The target was a four helix bundle protein from the unclassified Parcubacteria group.

Target sequence: MPYNQKYSNNYFPKKPVKTFQDLEIYQKALEASVAVANNLMKKEKTEKDEQEAEAAELIRHNMLPCALGLPHLIAEAHSYRFGAGTDCLVLLEKVMVNCNKMVVYIEQVRDICQIGLEHEFFEELIKKYLYIRRKTLNLQRVWKKYIEHPDVPLQKLPLR

Starting minibinder sequence: MEELLEWLLSGSGEPYTPEERRALRRAIEAQPPAAIRRGARLLRKAQAGVEPLTPEERRDFARFIINVGFQFANE

A model of the two together, with the target as the first chain:
């Protein structure tokens, strides 16, 4: 070590996670669900053919439960974090799948429904779900490190 | 602490970005100091391979790693 204090940063530690409400992925999923409910469920008064209106309604009908359910899945995964078996890992996988589904729904709403929202609104919402997915993947990767060897951590075999 | 970080970073799969490596370090550092010391001790015992971790030691290590994981997702 050349210097113990070579590195200096403006690090502002995040609050320790004590409950699921402290989780950023929970907070962002809740925030995103509110944004979906408040902004993407509105029907525009436009003269559209009947098939286009039907598609838009189907998309909204399927999107809302997915958005609303995501914070629930995160809370449930956190609740099972110390439990036996793989329930938390299965729930984290569902979180990531549902993030992907939300990206698809948001793109469909943007391209099929004539909602008078700026392109940036959709882009930022998509980024939020992709952010949740990435953080969830990282959590799962740390957890899988141990779970693949639940009784004995993966051993580093030294050459000595 | 470096041994915990290196162990968590090791293995197959997509490498962590430099920012993610820093975040993982912060997640370990956010744990109580006694928990960090015990986690490192248990990792060394398991890697030495002389005797297996006891059931209590396995539980303590698993809980430590799980707590690090959730903190990492928050960093």
């Amino acid at each position: 070590m050349p210097y113990n204090q070579k590195y200096s940063n403006n690090y502002f530690p995040k609050k320790p996670v004590k409950t699921f409400q402290d989780l950023e992925i929970y907070q962002k999923a809740l925030e995103a669900s509110v944004a979906v409910a408040n902004n993407l469920m509105k029907k525009e008064k436009t003269e559209k053919d009947e098939q286009e209106a039907e598609a838009a309604e189907l998309i909204r009908h399927n999107m809302l439960p997915c958005a609303l359910g995501l914070p629930h899945l995160i809370a449930e995964a956190h609740s099972y974090r110390f439990g036996a078996g793989t329930d938390c890992l299965v729930l984290l996988e569902k979180v990531m799948v549902n993030c992907n589904k939300m990206v698809v729904y948001i793109e469909q709403v943007r391209d099929i429904c004539q909602i008078g929202l700026e392109h940036e609104f959709f882009e930022e919402l998509i980024k939020k779900y992709l952010y949740i997915r990435r953080k969830t993947l990282n959590l799962q990767r740390v957890w899988k490190k141990y779970i693949e060897h639940p009784d004995v951590p993966l051993q580093k075999l030294p050459l000595r | 602490m470096e041994e915990l970080l290196e162990w968590l970073l090791s293995g197959s799969g997509e490498p962590y970005t430099p920012e993610e490596r820093r975040a993982l370090r912060r997640a370990i550092e956010a744990q109580p100091p006694a928990a960090i010391r015990r986690g490192a001790r248990l990792l060394r015992k398991a890697q030495a391979g002389v005797e297996p971790l006891t059931p209590e030691e396995r539980r303590d290590f698993a809980r430590f790693i799980i707590n690090v994981g959730f903190q990492f997702a928050n960093e």

All structures and outcomes described here were computed, not measured.

The first variant combined p.Arg58Gln and p.Ala62Lys in the binder's helix 4 and was predicted to bind more strongly than the starting design. Position 58 kept its backbone hydrogen bond to target Tyr146. Lys62 rested against that tyrosine as alanine had, but also reached far enough to hydrogen-bond with the backbone of target Gly83. Elsewhere, binder Ala73 lost contact with target Leu139, and binder Asn74 lost a backbone hydrogen bond to target Lys14. The lysine's new bond may explain the gain, though neither swap was tested alone. Both were carried forward in the working design.

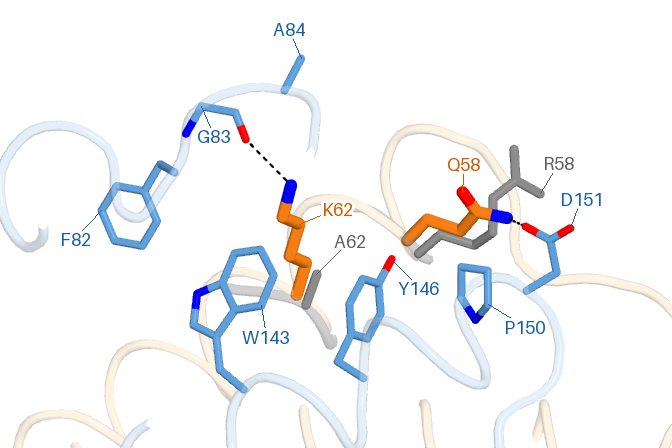
The p.Arg58Gln and p.Ala62Lys swaps, with old side chains in gray, new ones in orange, and target residues including Phe82, Gly83 and Tyr146 in blue. Throughout, dashed lines are the polar contacts of just the one model drawn; the description keeps to bonds found in a majority of the models.

For the variant pairing p.Lys62Arg with p.Ile66Ala, both in helix 4, binding was expected to be on par with the working design's. Arg62 hydrogen-bonded to target Tyr146 and to the backbone of Phe82 instead of Gly83, and it lay against Phe82, Ala84 and Tyr146. Ala66 still met target Arg81 and Phe82 but lacked isoleucine's reach to Trp143. A gain at one position may have offset a loss at the other. Neither swap was kept.

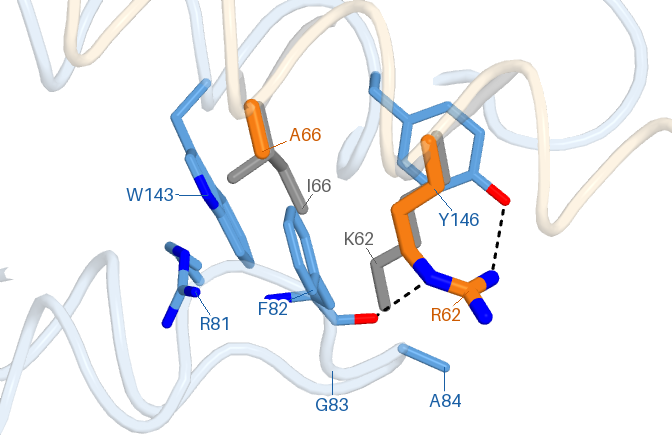
The p.Lys62Arg and p.Ile66Ala swaps beside target Arg81, Phe82, Trp143 and Tyr146.

The p.Trp7Phe variant, altered in helix 1, was built from the working design and modelled as neither stronger nor weaker. Like tryptophan, phenylalanine leaned on target Lys145 and hydrogen-bonded to it through the binder's backbone. A single ring seemed enough to cover the hydrocarbon part of that lysine. Trp7 stayed.

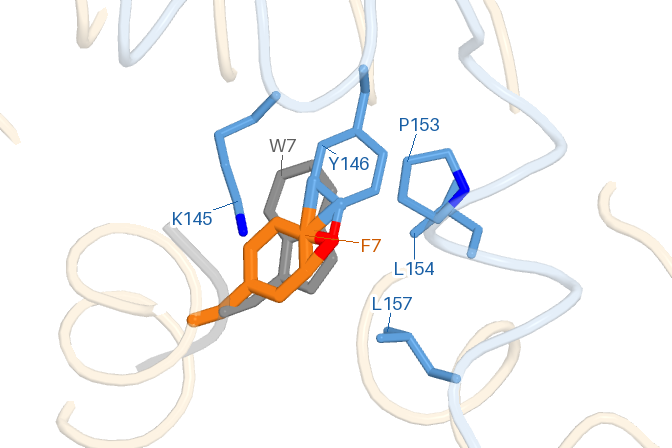
The p.Trp7Phe swap beside target Lys145, Tyr146 and Leu154.

A variant with p.Leu53Phe in a loop and p.Phe72Leu in helix 4 was predicted to bind about as well as the working design. Leu53 had only grazed target Asp151, whereas the larger Phe53 settled against both His149 and Asp151. Leu72 retained phenylalanine's contact with target Asn138 but lost the one with Val142. Added packing in the loop may have balanced reduced packing in the helix, although other contacts changed too. The pair was set aside.

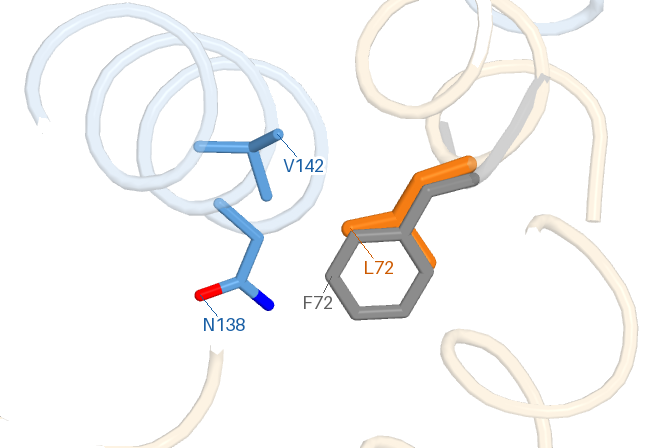
The p.Phe72Leu swap beside target Asn138 and Val142.

With p.Glu14Ser in a loop and p.Leu24Val in helix 2, expected binding was level with the working design's. Position 14 hydrogen-bonded to target Arg141 through its backbone, which serine could do as readily as glutamate. Leu24 had merely brushed target Val142, so little was apparently lost when the shorter valine made no consistent contact. Nearby, binder Glu20 traded a hydrogen bond to target Asn138 for a salt bridge to Arg141. Neither swap was adopted.

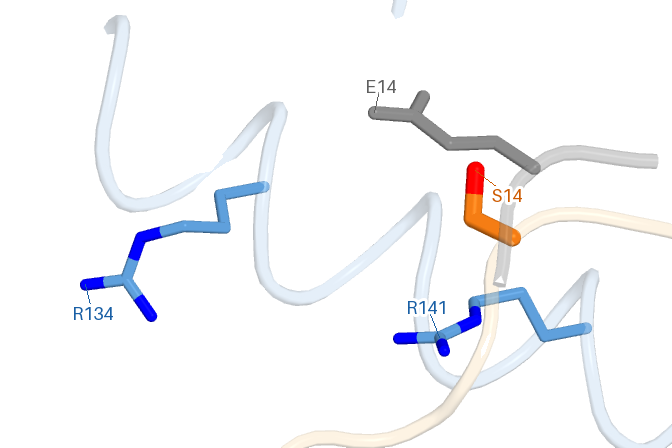
The p.Glu14Ser swap beside target Arg134 and Arg141.

The p.Glu14Met variant came from the same working design and was computed to be neither stronger nor weaker. The backbone hydrogen bond to target Arg141 survived again. Acidic, small polar and hydrophobic residues had all fared alike, suggesting that this loop position contributed mainly through its main chain. Glu14 remained.

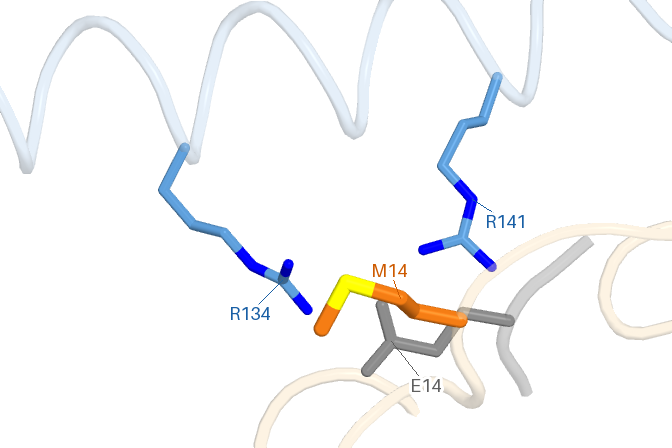
The p.Glu14Met swap beside target Arg134 and Arg141.

The p.Glu20Thr variant, changed in helix 2, was predicted to match the working design. Glutamate had formed a salt bridge with target Arg134 and a hydrogen bond with Asn138, while the short, neutral threonine scarcely reached Asn138. The contacts alone did not explain why this was tolerated, though polar pairings often yield little net benefit because water competes for both partners. The swap was not retained.

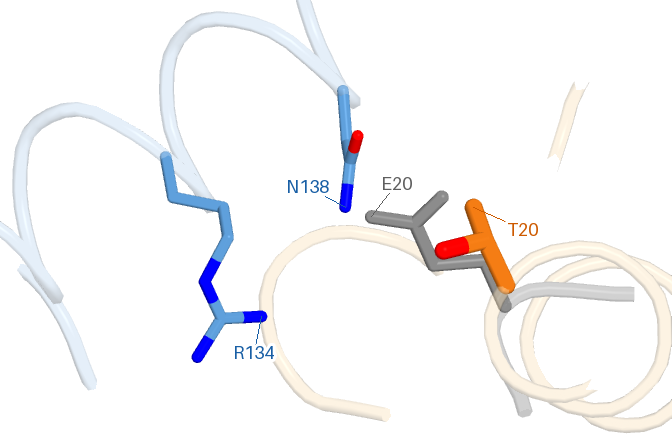
The p.Glu20Thr swap beside target Arg134 and Asn138.

For the p.Trp7Thr variant, binding was expected to be weaker than the working design's. Threonine lost both the packing and the backbone hydrogen bond with target Lys145, leaving only a glancing contact with Tyr146. The neighbouring binder residue, Leu8, also came away from that lysine. Since phenylalanine had been tolerated, helix 1 probably needed a bulky side chain here to sit against the target. The working design kept Trp7.

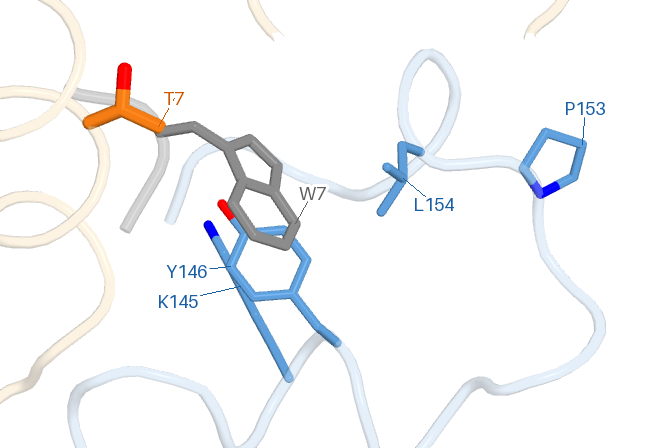
The p.Trp7Thr swap beside target Lys145 and Tyr146.

The p.Gln71Leu variant, altered in helix 4 of the working design, was modelled as the stronger binder. Glutamine had hydrogen-bonded to the backbone of target Lys15 and Val17. Leucine's side chain could make no such bonds and only skimmed target Lys18, but the binder shifted its position. Binder Ser12 gained a hydrogen bond and Glu20 a salt bridge, both with target Arg141, and binder Lys62 bonded to the backbone of target Phe82. Meanwhile, binder Asn67 left target Phe82, and binder Phe70 left target Arg81 and Cys88. Releasing a local tether may have let the wider interface settle more favorably. This variant became the working design.

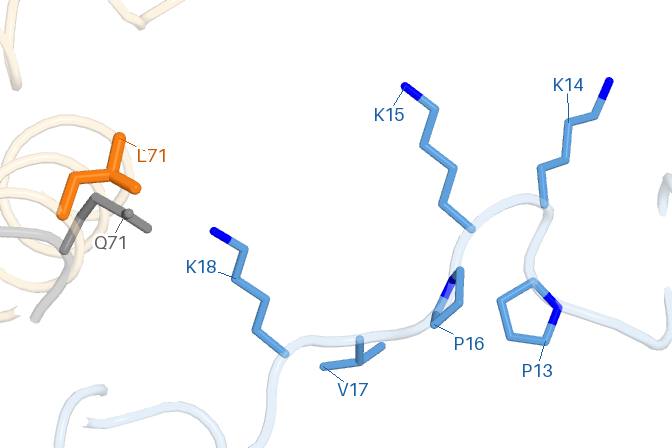
The p.Gln71Leu swap beside target Lys14, Lys15, Val17 and Lys18.

The p.Tyr16Phe variant, changed in a loop, was predicted to bind more weakly than the new working design. Either ring lay against target Arg141, and the tyrosine had shown no hydrogen bond to the target. Some packing changed around binder Trp7 and Phe70, but the contacts gave no clear reason why removing the hydroxyl mattered. Tyr16 was kept.

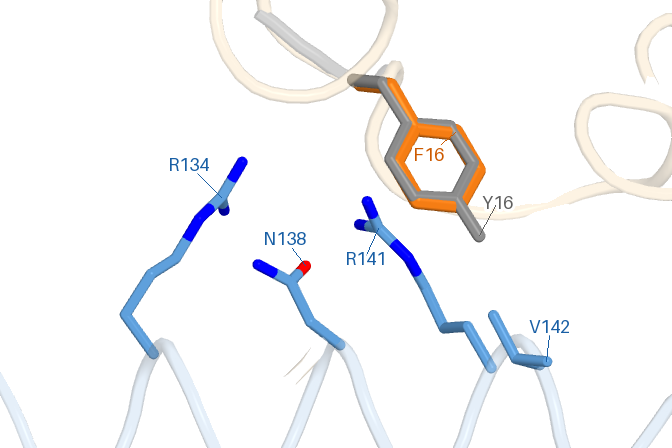
The p.Tyr16Phe swap beside target Arg134, Asn138 and Arg141.

For the p.Phe72Glu variant in helix 4, expected binding was far weaker than the working design's. Phenylalanine had covered target Asn138 and Val142. With glutamate, the binder could not be placed reliably, so no new contacts could be read. A likely cause was the cost of stripping water from a charged group to set it beside the nonpolar valine. The swap was discarded.

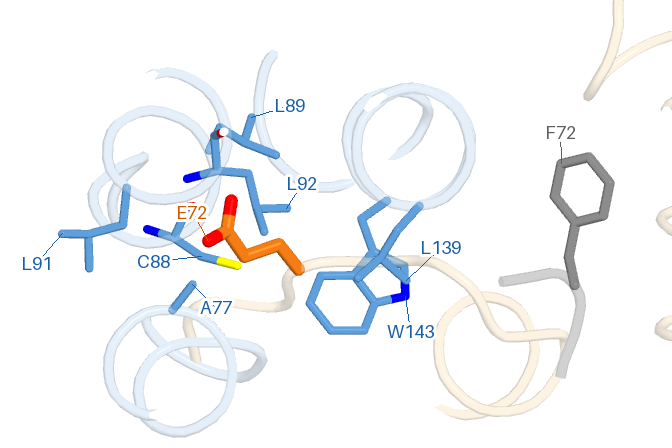
The p.Phe72Glu variant superimposed on the earlier design's pose, with target residues including Cys88, Leu139 and Trp143.

The p.Phe72Met variant was made from the same working design and was computed to be the weaker binder. Methionine held on to target Asn138 but not Val142, and the binder shifted, with its Glu20 now also pressing against target Asn138. The penalty was smaller than with glutamate, suggesting that a flexible hydrophobic chain could partly stand in for the ring. Phe72 stayed.

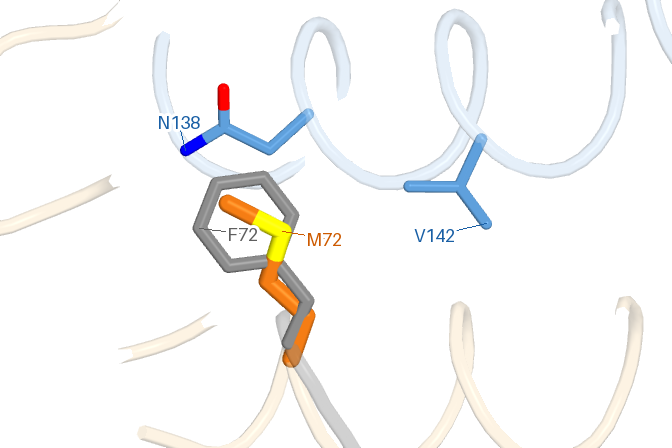
The p.Phe72Met swap beside target Asn138 and Val142.

The p.Phe70Glu variant, also in helix 4, was predicted to bind more strongly than the working design. Phenylalanine had been resting against target Lys18, Asp22 and Leu23. Glutamate formed a salt bridge with target Arg81 and a hydrogen bond with His78, while fitting against Val17, Leu23 and Trp143. The same exchange had been very costly two residues away, but here the carboxylate found a positive charge and a hydrogen-bond partner, which probably repaid the loss of surrounding water. The swap joined the working design.

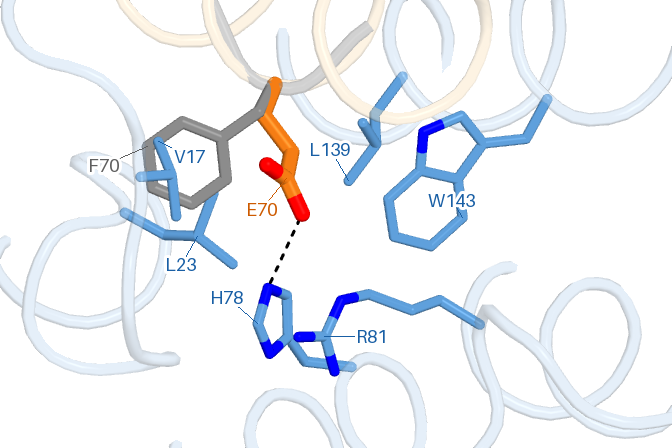
The p.Phe70Glu swap, with the old binder superimposed on the new pose, beside target Leu23, His78, Arg81 and Trp143.

When p.Phe72Met was tried again, now alongside Glu70, binding was expected to be on par with the working design's. As before, methionine touched target Asn138 and lost phenylalanine's contact with Val142, so local contacts did not explain the different outcome. Perhaps Glu70 anchored helix 4 well enough to make the ring less important. A swap's effect could evidently depend on the rest of the design. This one was not adopted.

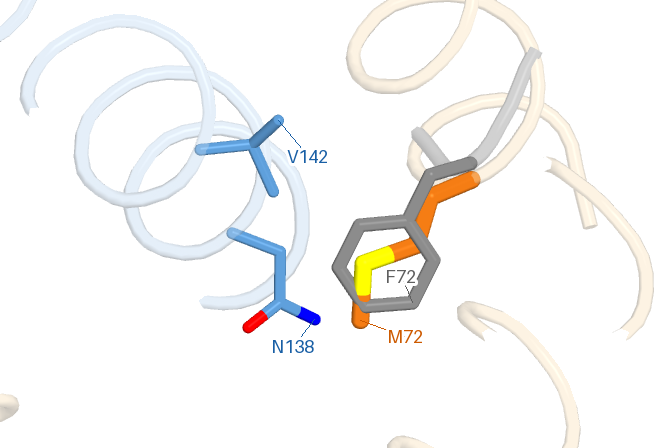
The p.Phe72Met swap in the Glu70 binder, beside target Asn138 and Val142.

A variant with p.Arg22Leu in helix 2 and p.Leu53Val in a loop was built from the working design and modelled as neither stronger nor weaker. Position 22 had no lasting contact with the target as either arginine or leucine. Position 53 exchanged a faint touch on target Pro153 for packing against Val152. Both sites seemed peripheral, and neither swap was carried forward.

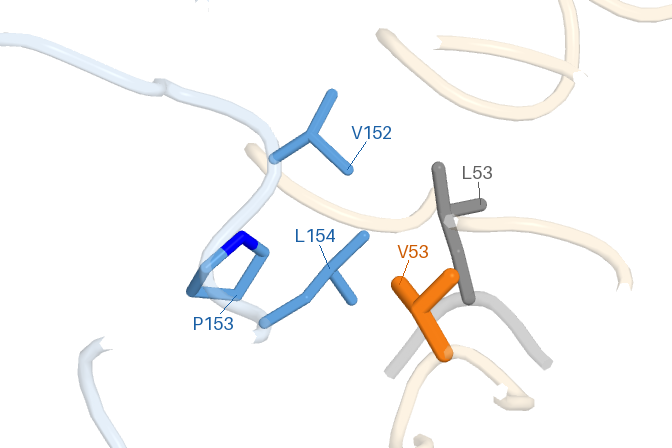
The p.Leu53Val swap beside target Val152, Pro153 and Leu154.

The p.Trp7Tyr variant was predicted to bind about as well as the working design. Tyrosine preserved tryptophan's packing and backbone hydrogen bond with target Lys145, and it added a hydrogen bond to that residue's backbone and a contact with target Leu154. These extras brought no clear benefit, consistent with the aromatic ring doing most of the work. Trp7 was retained.

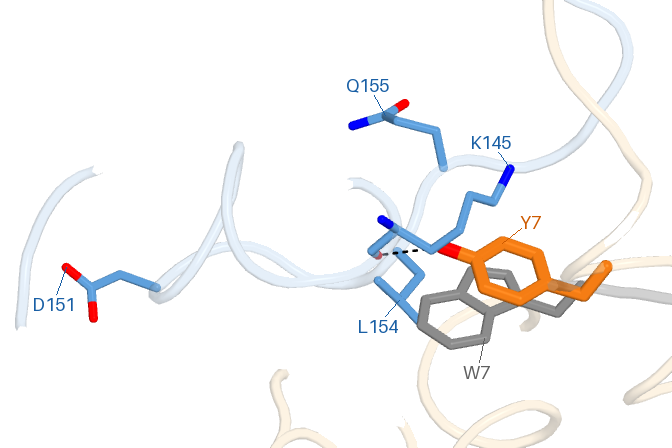
The p.Trp7Tyr swap beside target Lys145 and Leu154.

The best design overall carried p.Arg58Gln, p.Ala62Lys, p.Phe70Glu and p.Gln71Leu. It was predicted to bind far more strongly than the starting design, and its interface was modelled with confidence.

Final sequence: MEELLEWLLSGSGEPYTPEERRALRRAIEAQPPAAIRRGARLLRKAQAGVEPLTPEEQRDFKRFIINVGELFANE

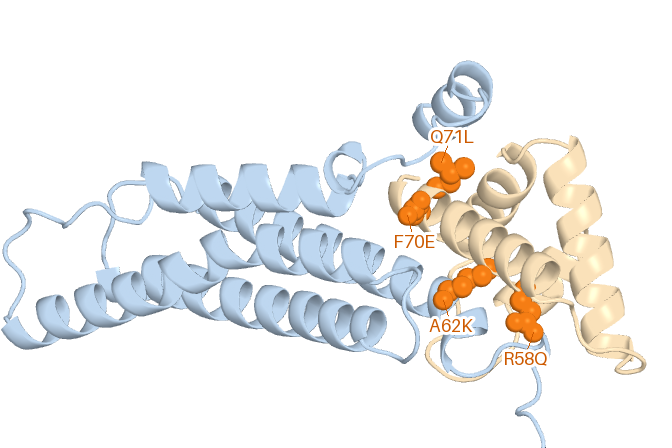
The whole final complex, with the target in pale blue, the binder in pale orange and the side chains that differ from the start as orange spheres.

Against this target, the predictions favored an interface carried mainly by binder helix 4. They preferred glutamate at position 70, facing target His78 and Arg81, and leucine over glutamine at 71, which ended up against target Lys14. Gln58 and Lys62 were favored as a pair, with the long basic side chain at 62 reaching the backbone of target Phe82 and Gly83. Binder Phe61, Ile65 and Ile66 supplied hydrophobic packing across target Val142, Trp143 and Tyr146, though none was swapped alone. Position 72 called for a hydrophobic side chain, most dependably phenylalanine.

Outside that helix, the predictions favored an aromatic residue at binder position 7, against target Lys145, and tyrosine at 16, against target Arg141. Binder positions 14, 20, 22, 24 and 53 tolerated the swaps tried, some only as part of a pair. The changes to avoid, by these predictions, were a small residue such as threonine at 7, loss of the hydroxyl at 16 and, above all, a negative charge at 72.